Side-chain recognition between an antibody and a Paraburkholderia antitoxin domain

The target, from a Paraburkholderia protein containing an antitoxin Xre/MbcA/ParS-like toxin-binding domain, had the sequence MAGLENYYAGDESWDNLEKLALKEYKDVPEVREISARLGENLGLACVIYATIGCGGAEWLDQKVPVLDDLRPLDCINDPVLIKRLREALMRFPV

The starting antibody Fv had the sequences VH: EVQLVESGGGLVQPGGSLRLSCAASGFTLDTGASSWVRQAPGKGLEWVSVISLLKGTSYADSVKGRFTISRHNSKNTLYLQMNSLRAEDTAVYYCARSKGFETVWGQGTTVTVSS VL: DIVMTQSPSFLSASVGDRVTITCRASQGINIWVAWYQQKPGKAPKLLIYAADILQSGVPSRFSGSGSGTEFTLTISSLQPEDFATYYCQQTFRGDSPTFGQGTKLEIK

Here is the predicted structure of the unmutated complex.
């Protein structure tokens, strides 16, 4: 079955979410830790914190079923897998 | 432990108002998304309203203009203000909150709208 | 809103049976469906998310499948504690996460 990257809603949708998350969470202490672990990606760190909350830094090392059991950290240096991670974050249930 | 506890339900006449509360413990409501879902007696689940910091608020057509969802982070509490109540609003009202792909539900509070 | 239609509305089965409940979406929703179990007087319990991912703590006899517009929940060997009402919910549009009408499962 094709991975989530094939359903990715596109960069405009992602950039909108990232902008809102940055505005709200950029100064949260744990976000700094998440950003550093992502290679200084503050925008992605804010979206992760907005979605996961406290414990987002530990989540980066966890196998995530919707990512086909990859860790978030396994996704950040591959242009296909980053889309998989972004789509998952955009579709967290409410 | 993570819990959601609803309160504020009761008996109210048509046209009346009621405010439901959902108190969160073991986590904070300042991340993720929170919602109200209702269930009329003997009927299925109906989503009512959703709030998230990133995507704002939304409402089912049946309640739009009459109900208002809000969140007070300092009190760690979700609210549903219900105005212009109708008999068809009679239901058990649940609050629910998503953290990642996990969802926590309260046990519900009952609203009865009757003359 | 995206309409979710479940079938059947009622189902009666015996312990040990394989049970399948279907849910159809009024438009494509990719894999973004959840399945809930609800027992009388209780809040719904999440069983499956993202069409086929089992929630932690849910018995492995539960499974999900589907994509696009058609989705199924399967119980491979029905147990007495599985009598309940089951709901699908689309989570494709998180600002309007509609439910199916429910399937009441009775154990013979």
């Amino acid at each position: 079955m094709a991975g989530l990257e094939n359903y990715y809603a596109g960069d405009e949708s992602w950039d909108n979410l990232e902008k809102l998350a940055l505005k709200e969470y950029k100064d949260v202490p744990e976000v700094r830790e998440i950003s550093a672990r992502l290679g200084e990606n503050l925008g992605l760190a804010c979206v992760i914190y907005a979605t996961i909350g406290c414990g987002g830094a530990e989540w980066l090392d966890q196998k995530v079923p919707v990512l086909d059991d990859l860790r978030p950290l396994d996704c950040i240096n591959d242009p296909v897998l980053i889309k998989r991670l972004r789509e998952a974050l955009m579709r967290f249930p409410v | 432990e993570v819990q959601l506890v609803e309160s504020g339900g009761g008996l109210v006449q048509p046209g009346g108002s009621l405010r439901l509360s959902c108190a969160a413990s073991g986590f904070t409501l300042d991340t993720g998304a929170s919602s109200w879902v209702r269930q009329a007696p003997g009927k299925g689940l109906e989503w009512v309203s959703v709030i998230s910091l990133l995507k704002g608020t939304s409402y089912a057509d049946s309640v739009k203009g009459r109900f208002t969802i809000s969140r007070h982070n300092s009190k760690n509490t979700l609210y549903l203000q219900m105005n212009s109540l109708r008999a068809e609003d009679t239901a058990v009202y649940y609050c629910a909150r998503s953290k990642g792909f996990e969802t926590v539900w309260g046990q519900g509070t009952t609203v009865t709208v009757s003359s | 809103d995206i309409v979710m239609t479940q079938s059947p509305s009622f189902l009666s089965a015996s312990v040990g049976d394989r049970v399948t409940i279907t849910c159809r979406a009024s438009q494509g929703i990719n894999i973004w469906v959840a399945w809930y179990q609800q027992k009388p007087g209780k809040a719904p319990k999440l069983l499956i998310y993202a069409a086929d991912i089992l929630q932690s703590g849910v018995p492995s006899r539960f499974s999900g499948s589907g994509s696009g517009t058609e989705f199924t929940l399967t119980i491979s060997s029905l147990q007495p504690e599985d009598f309940a009402t089951y709901y699908c919910q689309q989570t494709f549009r998180g600002d309007s996460p509609t439910f199916g009408q429910g399937t009441k499962l009775e154990i013979k």

Heavy- and light-chain residues carry the prefixes H: and L: and are numbered sequentially along each chain, while residues without a prefix belong to the target. In the starting complex, the heavy chain lay against Leu17, Tyr25 and the stretch from Tyr49 to Gly53, and the light chain reached Leu4 and Tyr7. Both chains met the loop around Val66 and the tail from Arg91 to Val94. All structures and changes in binding described here were predicted by computation, not measured. Each trial was compared with the template, the best design up to that point.

The first trial changed L:glutamine 89 to glycine in CDR-L3, where the glutamine only grazed Val94. The predicted effect was that binding became neither stronger nor weaker, and the template was kept. Glycine made no lasting contact, and H:Ser98 and H:Phe101 lost their interactions with Pro93. The glutamine apparently contributed little.

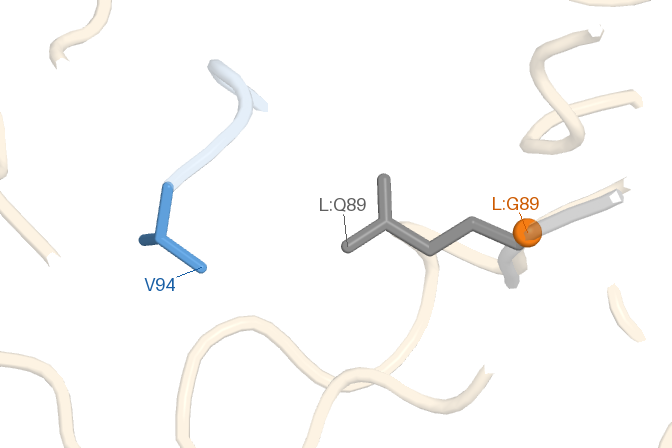
L:glutamine 89 to glycine near Val94, with the old side chain gray, the new one orange and target residues blue. The close-ups each come from a single predicted structure, whose polar contacts are dashed; the description keeps to bonds found in a majority of the models.

Next came L:tryptophan 32 to histidine in CDR-L1, replacing a ring that lay against Leu4 and Arg91. Taken on its own, this appeared to disfavor binding strongly in the prediction. The variant could not be placed reliably on the target. The smaller, more polar imidazole probably could not replace the broad indole face, which suits both a leucine and an arginine side chain.

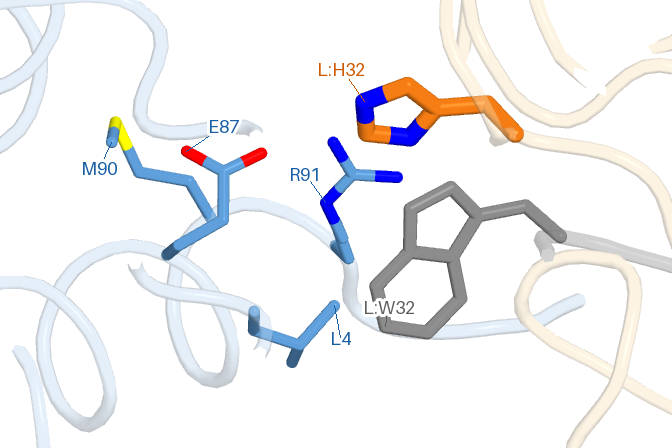
L:tryptophan 32 to histidine, with Leu4, Glu87, Met90 and Arg91.

The third trial combined H:threonine 103 to leucine in CDR-H3 with L:isoleucine 53 to threonine in CDR-L2. The original threonine had no consistent contact, while the isoleucine touched Pro65 and Val66. The computed verdict was a gain, and both substitutions entered the template. H:Leu103 now met Pro93 and Val94, L:Thr53 kept the isoleucine's partners, and H:Phe101 reached Trp59, although H:Ser98 lost its hydrogen bond to the Pro93 backbone. Better burial of the nonpolar tail was a plausible cause, but neither substitution was tested alone.

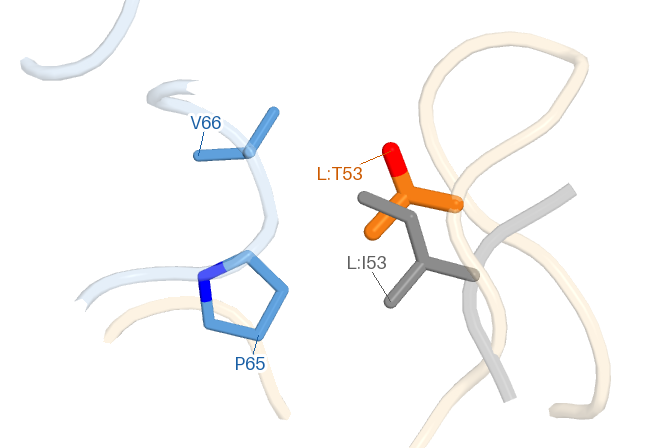
L:isoleucine 53 to threonine, with Pro65 and Val66.

In CDR-H1, H:glycine 32 to arginine was paired with H:serine 35 to tyrosine. The glycine formed a main-chain hydrogen bond with Ala50, and the serine brushed Val94. The predicted effect was much weaker binding. No dependable arrangement of the complex emerged. Either large side chain might have crowded a closely fitting surface.

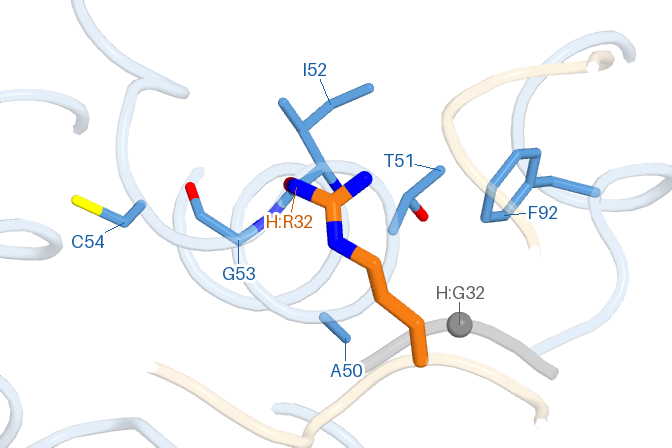
H:glycine 32 to arginine, with Ala50 through Cys54 and Phe92.

The substitution H:threonine 31 to glycine altered a neighboring residue, which rested on Tyr25, Tyr49, Ala50 and Gly53. By itself, it appeared to weaken binding in the model. Glycine barely reached the first three, and the hydrogen bond from the H:Asp30 backbone to Tyr25 disappeared. The branched threonine had probably both filled this spot and steadied the loop.

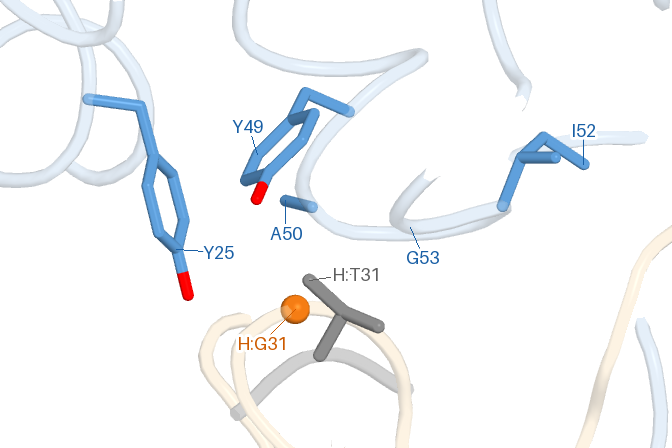
H:threonine 31 to glycine, with Tyr25, Tyr49, Ala50 and Gly53.

The sixth trial made the substitution H:leucine 103 to tryptophan, at the residue touching Pro93 and Val94. The computed result was a loss. Tryptophan retained only Pro93, and L:Leu46 lost its contact with that proline, although H:Ser52 gained a hydrogen bond to the Val94 backbone. The bulky ring seemed to shift the tail from its former seat.

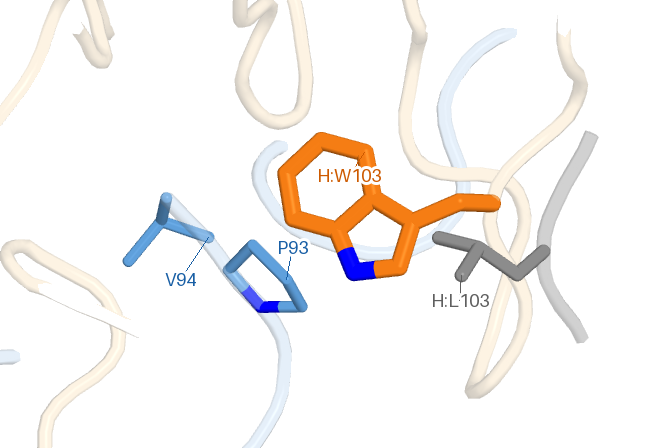
H:leucine 103 to tryptophan, with Pro93 and Val94.

Then H:serine 98 to aspartate in CDR-H3 was tried with L:phenylalanine 92 to tyrosine in CDR-L3. The serine lightly touched the target's Phe92 and Pro93, and the phenylalanine hydrogen-bonded to Arg91 through its backbone. Binding was expected to become far weaker. The aspartate lay against the target's Phe92, while the tyrosine lost the hydrogen bond and scarcely met Arg91. A charge beside a nonpolar ring or the missing bond could have been responsible.

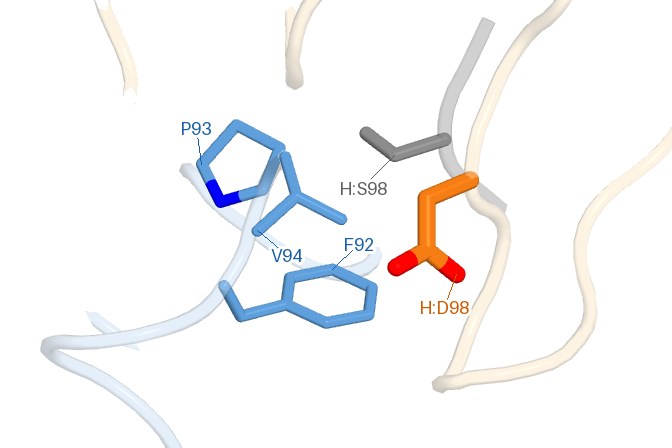
H:serine 98 to aspartate, with Phe92, Pro93 and Val94.

The eighth trial changed L:asparagine 30 to aspartate, at a CDR-L1 position lying against Tyr7. Taken alone, it appeared to favor binding in the prediction, and it joined the template. The nearly identically shaped aspartate still touched Tyr7. Its charge may have mattered, but the contacts did not explain the gain.

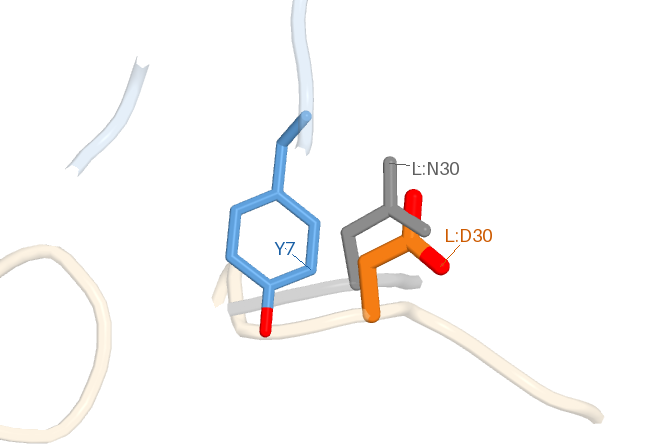
L:asparagine 30 to aspartate, with Tyr7.

With H:leucine 103 to aspartate, the residue against Pro93 and Val94 was varied again. The modelled verdict was a loss. Aspartate held no stable contact, and both L:Leu46 and L:Tyr49 parted from Pro93. Together with the tryptophan result, this suggested that the position needed a nonpolar side chain of moderate size.

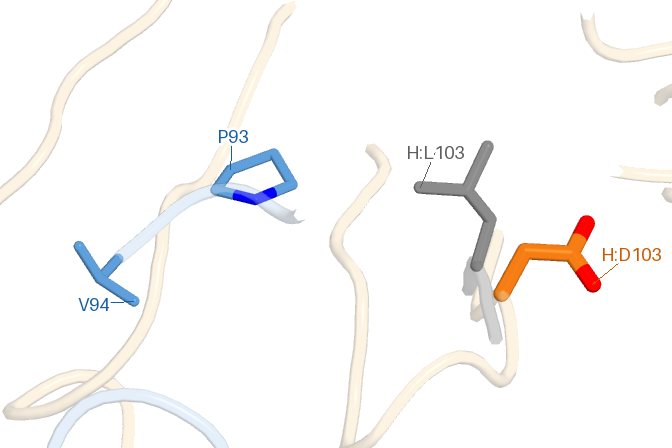
H:leucine 103 to aspartate, with Pro93 and Val94.

The tenth trial introduced L:threonine 91 to tyrosine in CDR-L3, where the template had a hydrogen bond from the threonine's backbone to Arg91. The predicted effect was stronger binding, and the tyrosine was carried forward. In place of that bond, it packed against Arg91, Phe92 and Pro93, while H:Leu103 gave up Pro93 and H:Leu53 gained Leu20 and Ala21. One aromatic ring spanning this much of the tail probably outweighed what was lost.

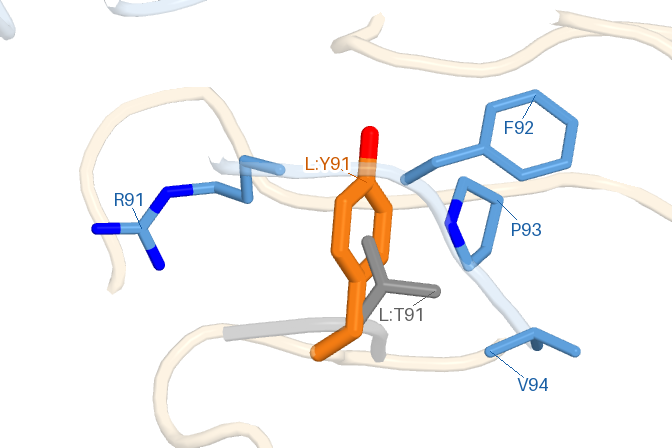
L:threonine 91 to tyrosine, with Arg91 through Val94.

In CDR-H2, H:leucine 54 to phenylalanine replaced a side chain in contact with Leu17. On its own, it appeared neutral for predicted binding and was not adopted. Phenylalanine also touched Leu17, and elsewhere H:Phe101 lost Val66. Either hydrophobic residue seemed adequate, since the larger one found no new partner.

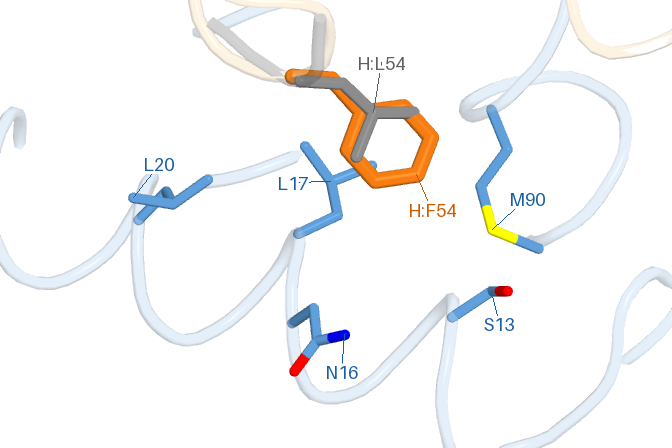
H:leucine 54 to phenylalanine, with Asn16, Leu17, Leu20 and Met90.

The twelfth trial joined H:threonine 31 to serine with L:tyrosine 91 to glutamate. The threonine touched Tyr25, Tyr49, Ala50 and Gly53, and the tyrosine covered Arg91 through Pro93. The computed outcome was a large loss. Serine kept only Ala50, and glutamate made no persistent contact, even with the oppositely charged Arg91. Both positions shed packing, which probably explained the result, though their shares could not be separated.

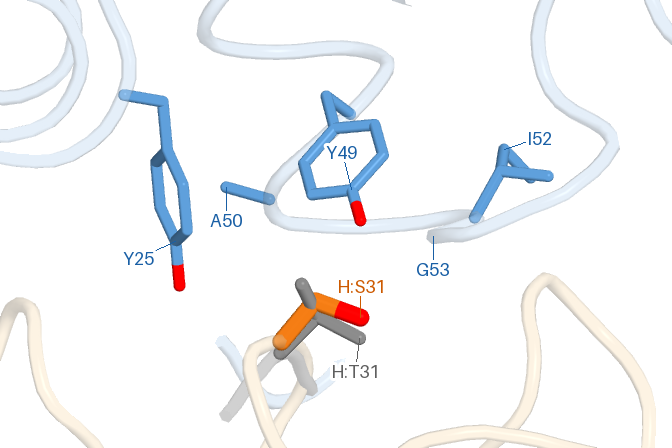
H:threonine 31 to serine, with Tyr25, Tyr49, Ala50 and Gly53.

In CDR-H3, H:glycine 100 to aspartate accompanied H:phenylalanine 101 to asparagine. The glycine shared a main-chain hydrogen bond with Thr51, and the phenylalanine sat among Thr51, Trp59, Val64, Val66, Ala88 and Phe92. Binding was predicted to become much weaker. The hydrogen bond vanished, aspartate just skimmed Ile52 and Cys54, and asparagine hardly reached Val64 and Phe92. The pair apparently removed a backbone anchor and left a hydrophobic pocket underfilled.

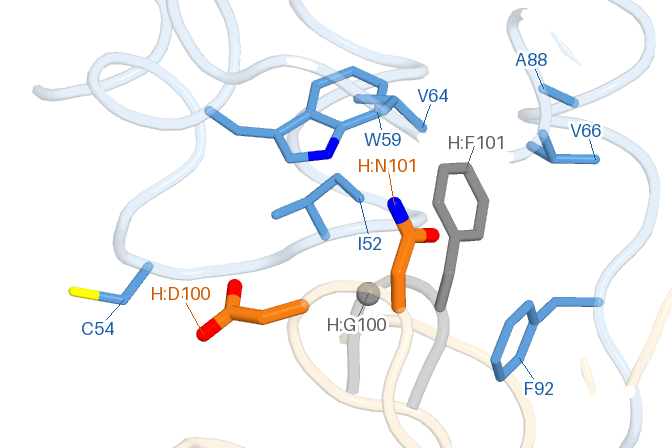
H:glycine 100 to aspartate and H:phenylalanine 101 to asparagine, with Ile52, Cys54, Trp59, Val64 and Phe92.

At the base of that loop, H:arginine 97 to isoleucine replaced a residue in only glancing contact with Val94. In isolation, it appeared to leave modelled binding about the same, and the template stood. Isoleucine did not engage the target. H:Lys99 and H:Phe101 gained Ile52 while other nearby contacts lapsed, and these shifts may have cancelled.

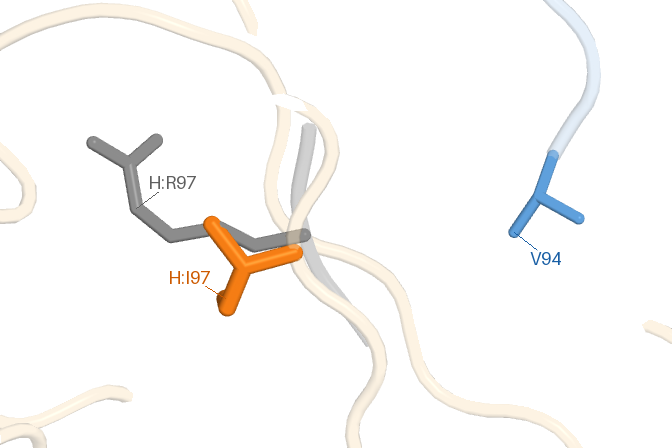
H:arginine 97 to isoleucine, with Val94.

Another trial paired H:glycine 32 to asparagine with H:phenylalanine 101 to tryptophan, changing the residue bonded to the Ala50 backbone and the ring in the pocket beside Trp59. The predicted verdict was a heavy loss. Tryptophan occupied the pocket and hydrogen-bonded to the backbones of Ala88 and Arg91. Asparagine touched Phe92 but lost the Ala50 bond, and H:Thr31 left Tyr49, Ala50 and Gly53. Displacement of CDR-H1 was a reasonable explanation, although either substitution could have caused it.

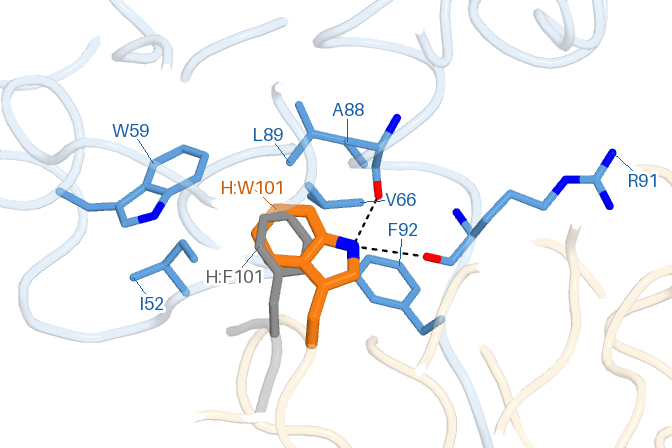
H:phenylalanine 101 to tryptophan, with Trp59, Val66, Ala88, Leu89, Arg91 and Phe92.

The best design overall carried H:Leu103, L:Asp30, L:Thr53 and L:Tyr91. It was predicted to bind far better than the starting antibody, with a confidently modelled interface.

Its sequences were VH: EVQLVESGGGLVQPGGSLRLSCAASGFTLDTGASSWVRQAPGKGLEWVSVISLLKGTSYADSVKGRFTISRHNSKNTLYLQMNSLRAEDTAVYYCARSKGFELVWGQGTTVTVSS VL: DIVMTQSPSFLSASVGDRVTITCRASQGIDIWVAWYQQKPGKAPKLLIYAADTLQSGVPSRFSGSGSGTEFTLTISSLQPEDFATYYCQQYFRGDSPTFGQGTKLEIK

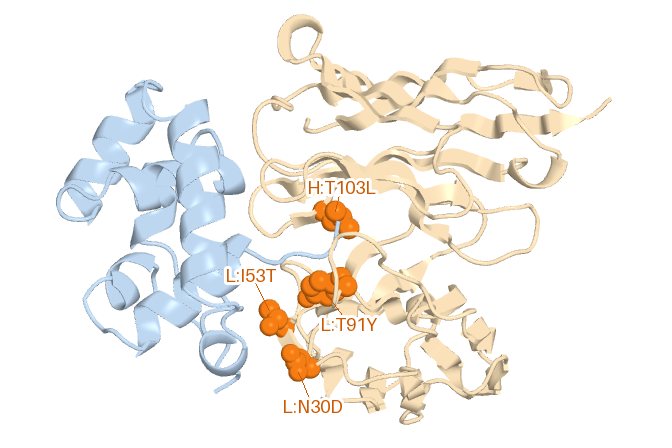
The whole final complex, with the target pale blue, the binder pale orange and side chains that differ from the start as orange spheres.

The predictions favored a binder that enclosed the target's tail, with a medium-sized aliphatic residue at H:103 and aromatic rings at L:91 and L:32. They also favored threonine at H:31 against Tyr25 and Tyr49, and aspartate over asparagine at L:30. The best design kept H:Phe101 in the pocket lined by Trp59, Val66 and Phe92, and glycines at H:32 and H:100 bonded to the backbones of Ala50 and Thr51, although these positions were only varied in paired substitutions. The changes tried at L:89, H:54 and H:97 made little difference. On this evidence, the things to avoid were acidic groups against the nonpolar tail, excess bulk at H:103, smaller side chains at H:31 or L:32, and probably any side chain in place of those two glycines.